# Shaping a nanobody against GldC

The target, the gliding motility protein GldC from Bacteroidota: MAKKSQIHIDIELGEDQIPDTISWHATDSTASEPQISKALMLSLWDPHYRETMRIDLWTREMTLEEMNVFMFQTFMTMADTYKKANNDEKLAASIRDFAVSFGEKTQVIKKT

The starting binder, a 126-residue nanobody: QVQLVESGGGLVQAGGSLRLSCAASGRFFPFLSFGWFRQAQGKEREFVATISAGRGDTYYTNSVKGRFTISRDDATNTVYLQMNSLKPEDTAIYYCAASWSNSIFPITRLSDYSYWGQGTQVTVSS

Backbone model:
């Protein structure tokens, strides 16, 4: 069965071309209303040119502490995505180990 | 690195209530999404409920909506499943699961979860 799913992202820029507001909504998301975000990292694989196209934005309200948490969680999710996509737990674990080190150095997580 | 231990299962009469707990190890709890799955004898493991990290957004399979409530307590690193108005068809082994994914879509598939508990038996007698 063909099913259409949509993701809408609206970016409001200030006069200086810096994002003031990032909002999003998706037809199948857990949220019933449009949501506000402070950061966006989007990666799209272009099959024609065989390259990754990226959109990386964050609002002027995004703090350094928030960026560290955002990056930490992103690294952990990438490890899981790689494991699911390639069934390679060894390399996924290496990514996860780096993410743990990042989290410790930036104090997102406590050292053991 | 992420260990999950369920408790709170048991035998209960139809119409009764149970509260399942899932104790999660460690320093990663605030960053994880959690789910409950169940497996009745002779059937495949199926999705029951999920709760996201941070925001705590919840999503439920249709057969449990209005009867089950998933929740999380970041102070005690514990996830709960409150099960009310229990029916014999709710009889199953219930599993707690965790994921680094914090998708904008509900994460309802087994493959979405990387960490699993050992399960706790819930038996609902008629």
């Amino acid at each position: 069965m063909a099913k259409k799913s949509q993701i809408h992202i609206d970016i409001e820029l200030g006069e200086d071309q810096i994002p003031d507001t990032i909002s999003w909504h998706a037809t199948d998301s857990t949220a019933s209303e449009p949501q506000i975000s402070k950061a966006l990292m989007l990666s799209l694989w272009d099959p024609h040119y065989r390259e990754t196209m990226r959109i990386d934005l964050w609002t002027r309200e995004m703090t350094l502490e928030e960026m560290n948490v955002f990056m930490f969680q992103t690294f952990m999710t990438m490890a899981d995505t790689y494991k699911k996509a390639n069934n390679d737990e060894k390399l996924a674990a290496s990514i996860r180990d780096f993410a743990v080190s990042f989290g410790e150095k930036t104090q997102v997580i406590k050292k053991t | 690195q992420v260990q999950l231990v369920e408790s709170g299962g048991g035998l209960v009469q139809a119409g009764g209530s149970l509260r399942l707990s899932c104790a999660a190890s460690g320093r990663f709890f605030p960053f994880l999404s959690f789910g409950w799955f169940r497996q009745a004898q002779g059937k495949e493991r199926e999705f029951v409920a999920t709760i996201s990290a941070g925001r705590g957004d919840t999503y439920y399979t249709n057969s449990v909506k209005g009867r089950f409530t998933i929740s999380r307590d970041d102070a005690t690193n514990t996830v709960y499943l409150q099960m009310n108005s229990l029916k014999p068809e709710d009889t199953a082994i219930y599993y707690c699961a965790a994921s680094w994914s914090n998708s904008i879509f509900p994460i309802t598939r087994l493959s979405d979860y990387s960490y699993w508990g050992q399960g706790t038996q819930v038996t609902v007698s008629s």

Numbering runs sequentially along each chain, without an antibody scheme. Structures and binding changes alike come from computation, and nothing here is measured at the bench.

The site combines helices, strands and loops. In the binder's CDR1, F28 and F31 cover a hydrophobic patch around target F72 and I109, while R27 pairs with target E104. CDR2 hydrogen-bonds to target Q35 and T30. CDR3 spans the helix carrying target M76, D80 and K84, and reaches the region around target I7, W24 and D28. Every replacement is on the binder, and each trial is compared with the reference, the best design so far.

## Trial 1: R27F, R55I, P106Q, S114M

In the presence of these replacements, predicted binding appears greatly diminished, and no reliable pose emerges. Phenylalanine cannot reproduce R27's salt bridge to target E104, nor isoleucine R55's hydrogen bond to target Q35. Either loss could matter.

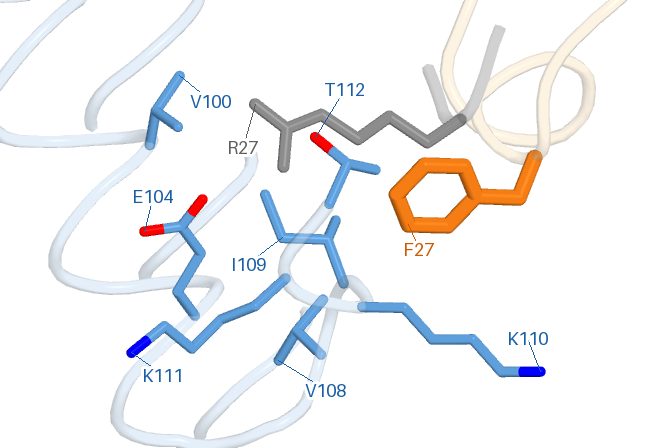
R27F near target E104, K110 and T112, with the old side chain gray, the new one orange and target residues blue. The close-ups each come from a single predicted structure, whose polar contacts are dashed; a bond that most other predictions lack is treated as absent in the text.

## Trial 2: F105Y, S111D

The predicted consequence of this pair is strengthened binding, and it becomes the reference. Binder position 105 shifts from target I7 and D28 to D28 and S29, a polar loop that plausibly suits a hydroxyl. Where serine only grazed target K84, D111 settles against it with a complementary charge. Their contributions cannot be separated.

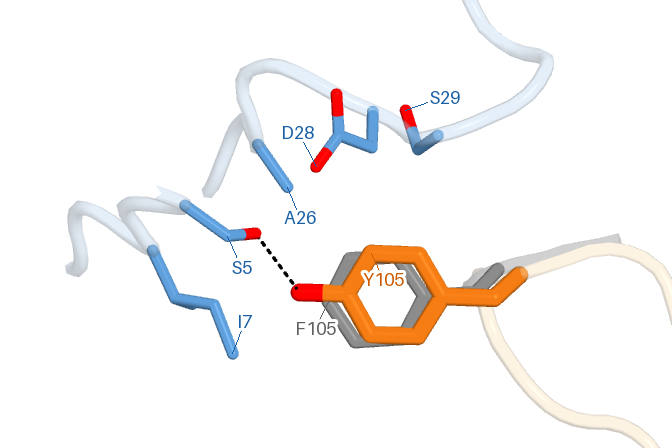
F105Y among target I7, D28 and S29.

## Trial 3: F31Y, D57S, R109S, D111W

Relative to the reference, this set leaves the predicted association about the same and is not kept. Binder Y31 retains phenylalanine's contacts, adding target V69 and a hydrogen bond to the target V108 backbone. R109S removes a like charge near target K84, against which W111 still packs, but D57S loses a hydrogen bond to target T30. Gains and losses may cancel.

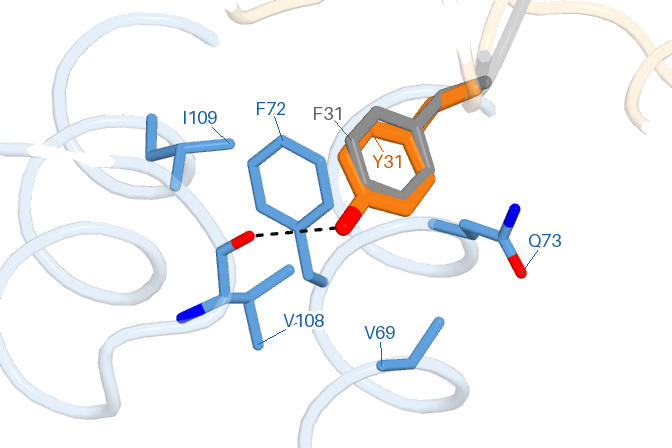
F31Y beside target V69, F72 and V108.

## Trial 4: F28A, F31L, D57Y

For predicted binding, this combination is severely detrimental, leaving no dependable pose. Both CDR1 rings that covered target F72 and I109 are gone, probably leaving the patch underfilled. The bulk of D57Y near target T30 could also contribute.

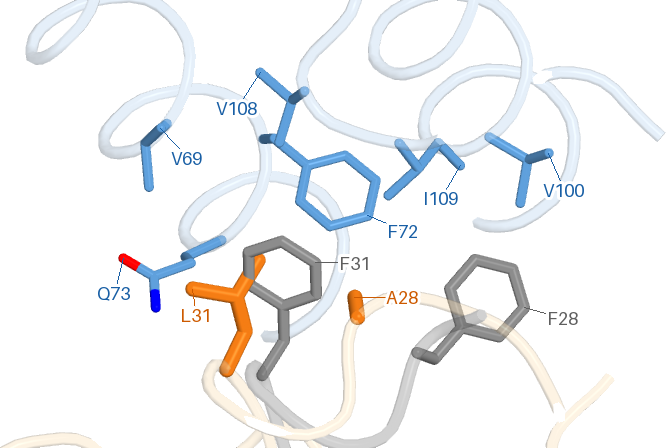
F31L and F28A facing target F72, V100 and I109.

## Trial 5: F28L, F31S, P106S, R109Q

What this variant does to predicted binding is reduce it sharply, and the model cannot place it with confidence. The same rings are removed, with a small polar serine now at binder position 31. Lost hydrophobic burial is a likely cause, although the CDR3 changes are confounded with it.

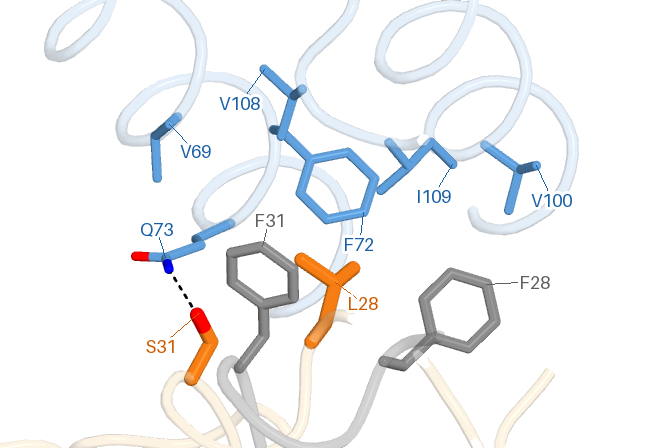
F31S and F28L facing target F72, V108 and I109.

## Trial 6: W100F, P106L, I107M

The predicted outcome here is a gain of affinity, and all three enter the reference. Binder W100 touched target F72, M76, T77 and D80, whereas F100 keeps only M76. L106 rests on target T30 as proline did, and M107 has no lasting partner. Binder F28 picks up target V100, but D57 loses target T30, and D112 its salt bridge to target K84. These contacts do not explain the gain.

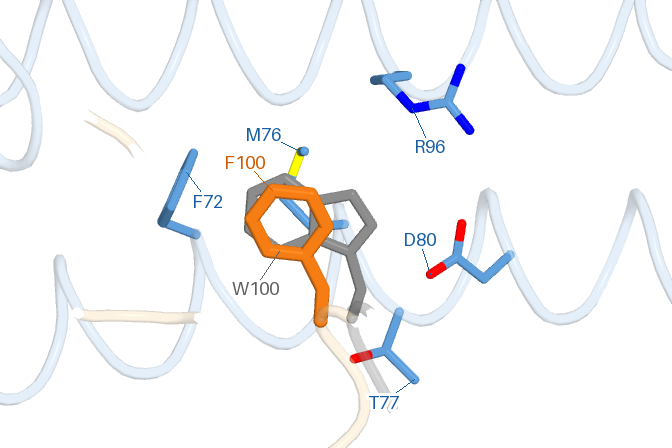
W100F near target F72, M76 and D80.

## Trial 7: R27V, F100R, S114F, Y115Q

With these replacements, modelled binding appears much diminished, and no credible pose forms. Binder R27 loses its charge, a cation replaces the ring on target M76, and S114F removes the hydroxyl bonded to target D80. Y115Q also alters the partner of target R96, so no single cause stands out.

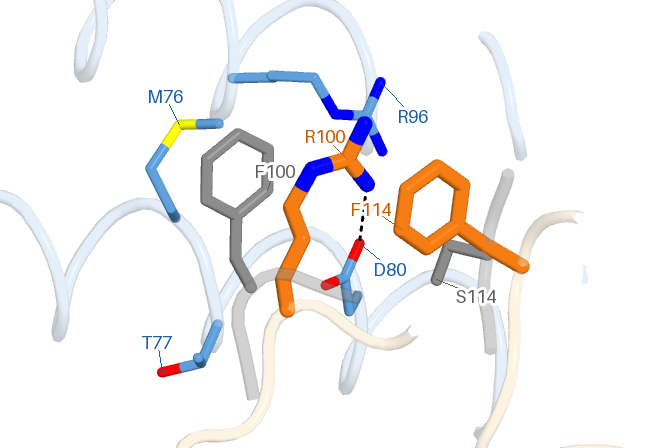
F100R and S114F near target M76, D80 and R96.

## Trial 8: F31L, R55Y, D112F, Y115L

The computed consequence is greatly weakened binding, without a settled pose. Leucine may cover target F72 and Q73 less well than binder F31's flat ring. The set also disturbs the hydrogen bonds from binder R55 and Y115 to target Q35 and R96.

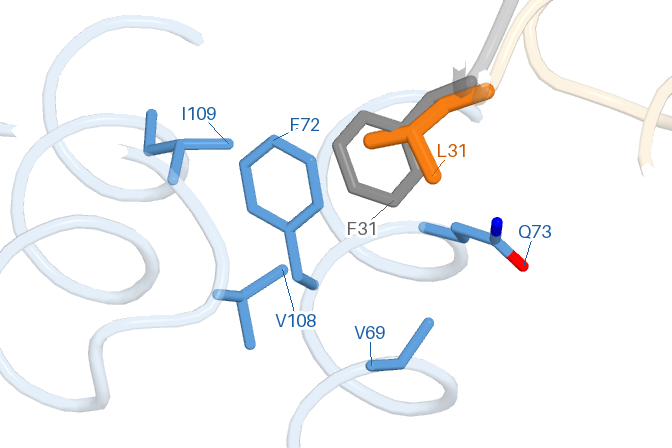
F31L beside target F72, Q73 and I109.

## Trial 9: S101Y, I104Y, Y105W, D111E

Against the reference, these changes weaken the predicted association. Binder Y101 gains hydrogen bonds to target T77 and T81, and Y104 spreads onto target I7, A26 and D28. However, W105 leaves target S29 and only brushes D28, while E111 trades packing on target K84 for a backbone hydrogen bond. The larger rings may crowd one another.

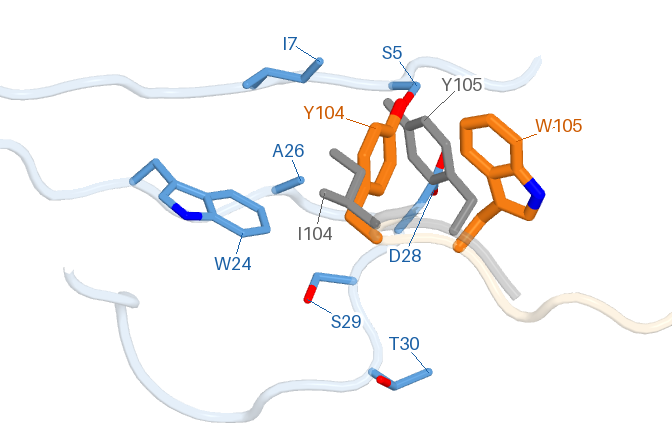
I104Y and Y105W among target W24, D28 and S29.

## Trial 10: R27F, F28I, S114A

For binding, this trio is predicted to be detrimental. Binder F27 finds target V100 and I109 but gives up the E104 salt bridge and the hydrogen bond to the K110 backbone. Binder I28 withdraws from the target F72 patch, and A114 cannot make serine's hydrogen bond to target D80. New contacts from binder S99 and F100 to D80 apparently fail to compensate.

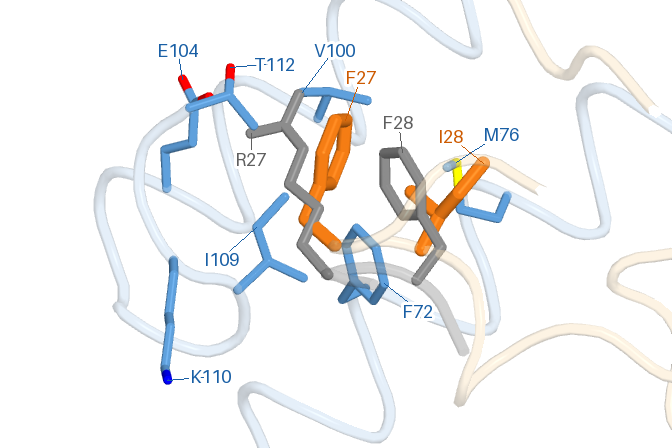
R27F and F28I near target F72, E104 and I109.

## Trial 11: F31P, Y105F, Y115R

This variant's expected effect on binding is a steep reduction, with no trustworthy pose. Proline removes binder F31's ring and constrains the CDR1 backbone, Y105F drops a hydroxyl, and Y115R puts a positive charge where tyrosine met target R96. Each is a plausible liability.

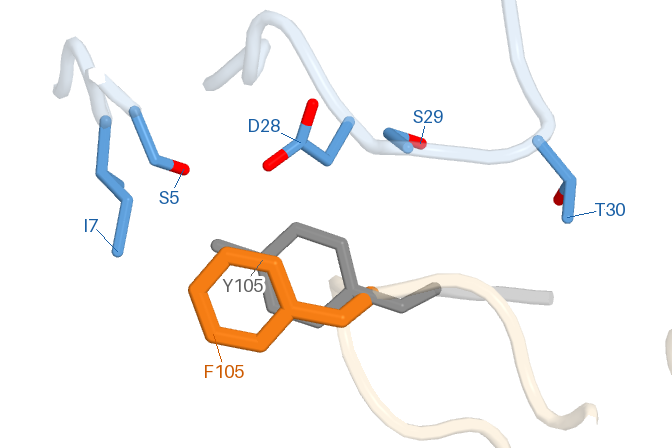
Y105F near target I7, D28 and S29.

## Trial 12: R27I, R55Y, S114N

The predicted outcome is a large loss of affinity, and the pose is uncertain. Both hydrophobic patch rings remain, but the binder's polar links to target E104, Q35 and D80 are all altered. The rings alone seem insufficient.

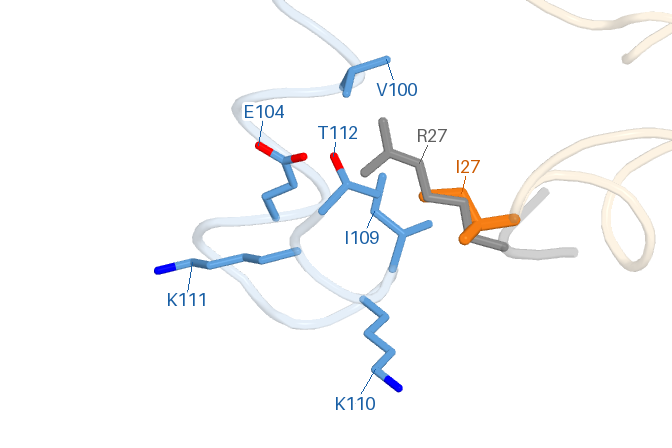
R27I near target E104, I109 and K110.

## Trial 13: F28L, F100Y

With this pair present, predicted binding appears diminished. Binder Y100 keeps target M76 and adds D80, but L28 holds only target I109, losing F72 and V100. The shorter reach of leucine is the likelier explanation.

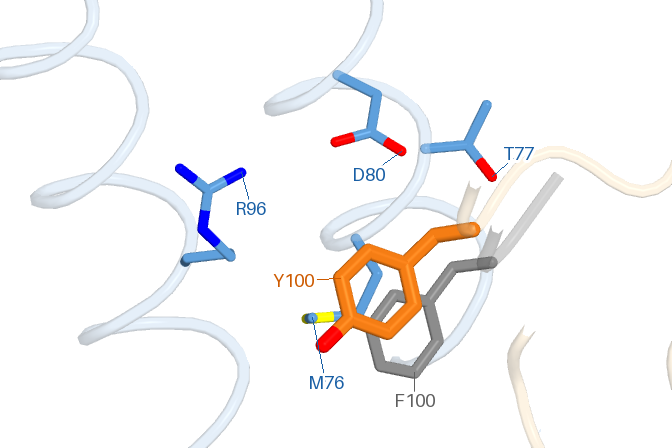
F100Y beside target M76 and D80.

## Trial 14: G54S, L106P

The modelled consequence is preserved binding, and the reference stays. Binder position 54 has no steady partner either way, and proline sits on target T30 as leucine did. Binder D112 regains its salt bridge to target K84, while packing on target S29 loosens. Leucine therefore seems inessential to the gain in trial 6.

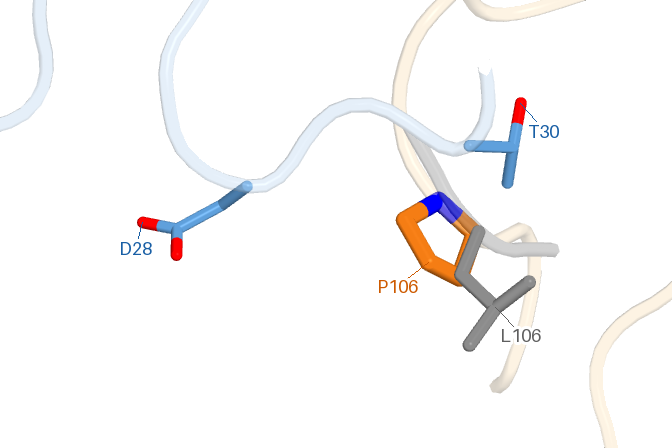
L106P beside target D28 and T30.

## Trial 15: F31Y, Y105F

Relative to the reference, this pair weakens the computed association. Binder Y31 makes the same extra contacts as in trial 3, while F105 keeps target D28 but loses S29. Since Y31 was tolerated earlier, suspicion falls on the missing hydroxyl at 105, though neither change is tested alone.

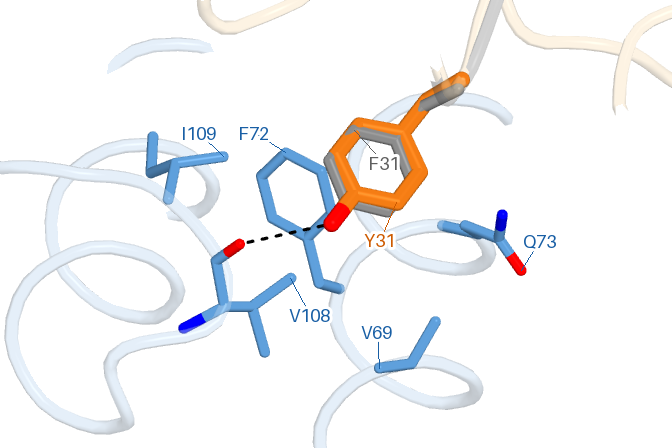
F31Y among target V69, F72 and V108.

## Trial 16: P30K, S33T, S101N, Y115D

For predicted binding, this set is beneficial, and it becomes the reference. Binder D115 turns tyrosine's hydrogen bond with target R96 into a salt bridge, and binder F100 now leans on R96 too. N101 packs against target T77, which serine scarcely reached. Binder positions 30 and 33 still have no steady contact. Charge pairing is an attractive explanation, but it is not isolated.

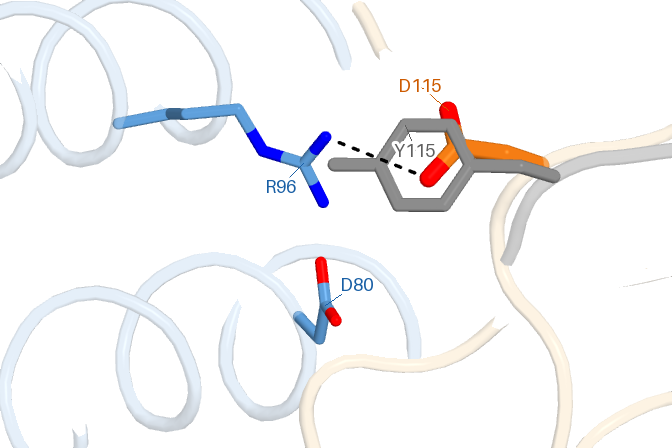
Y115D near target D80 and R96.

## Trial 17: R27L, D111E

What this pair does to expected binding is reduce it greatly. Binder L27 retains only target T112, abandoning E104, I109 and K110. E111 still touches target K84 but loses aspartate's salt bridge, suggesting that length matters alongside charge.

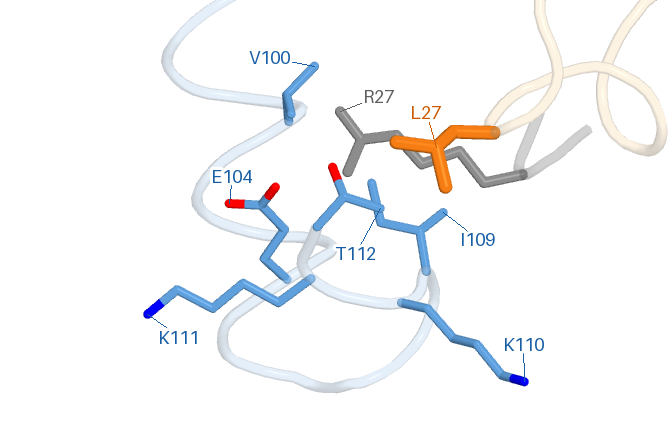
R27L near target E104, K110 and T112.

## Trial 18: R27H, F28L

The prediction for this pair is a loss of affinity. Histidine, shorter than arginine and mostly neutral, reaches only target T112. Binder L28 again keeps target I109 while losing F72 and V100, so both positions surrender contacts.

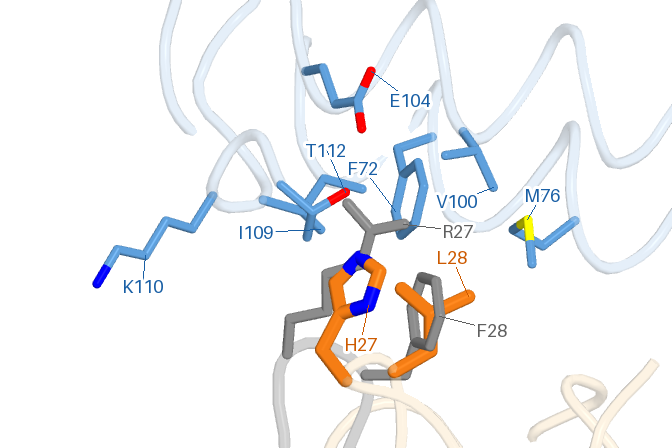
R27H and F28L near target F72, E104 and I109.

## Trial 19: R27L, Y105F, D111G

In the presence of these changes, predicted binding appears far weaker. Binder L27 merely skims the target's tail, and F105 slides from target S29 back to I7. G111 keeps just a backbone hydrogen bond to target K84. With binder D115 also parting from target R96, the salt bridges to E104, K84 and R96 are all lost.

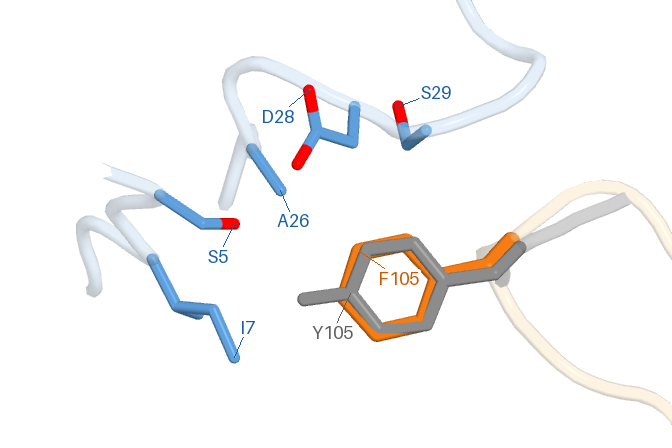
Y105F among target I7, D28 and S29.

## The resulting design

The best design comes from trial 16 and carries P30K, S33T, W100F, S101N, F105Y, P106L, I107M, S111D and Y115D. Its predicted binding is far better than the start's, although the modelled interface is only moderately confident.

Its sequence: QVQLVESGGGLVQAGGSLRLSCAASGRFFKFLTFGWFRQAQGKEREFVATISAGRGDTYYTNSVKGRFTISRDDATNTVYLQMNSLKPEDTAIYYCAASFNNSIYLMTRLDDYSDWGQGTQVTVSS

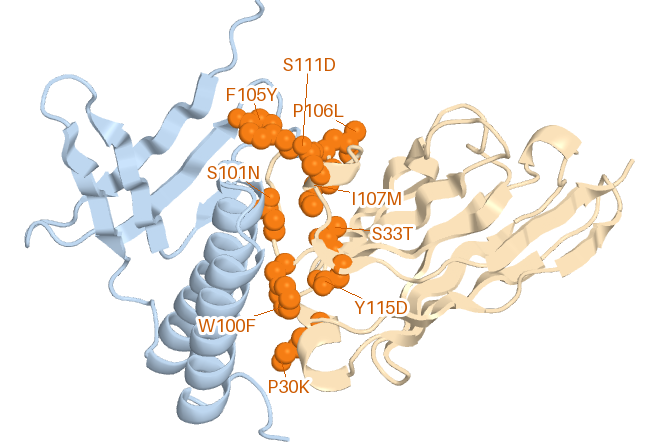
The final complex, with the target pale blue, the binder pale orange and side chains that differ from the start as orange spheres.

## What GldC wants from a binder

The predictions favor an aromatic core bordered by matched charges. In CDR1, that means phenylalanine at 28 and phenylalanine, or perhaps tyrosine, at 31, covering target F72 and I109. They also favor arginine at binder position 27, reaching target E104 and the K110 backbone. Every variant replacing it fares worse, as does every variant replacing binder R55 or S114, though always alongside other changes.

In CDR3, the favored arrangement has F100 on target M76, N101 on target T77, I104 on target W24 and Y105 against target D28 and S29. Aspartates at binder positions 111 and 115 meet target K84 and R96, while position 106 accepts leucine or proline.

The predictions argue against shrinking the CDR1 rings, replacing Y105 or placing a positive charge at binder position 115. Extra contacts from bulkier side chains are no guarantee of better predicted binding.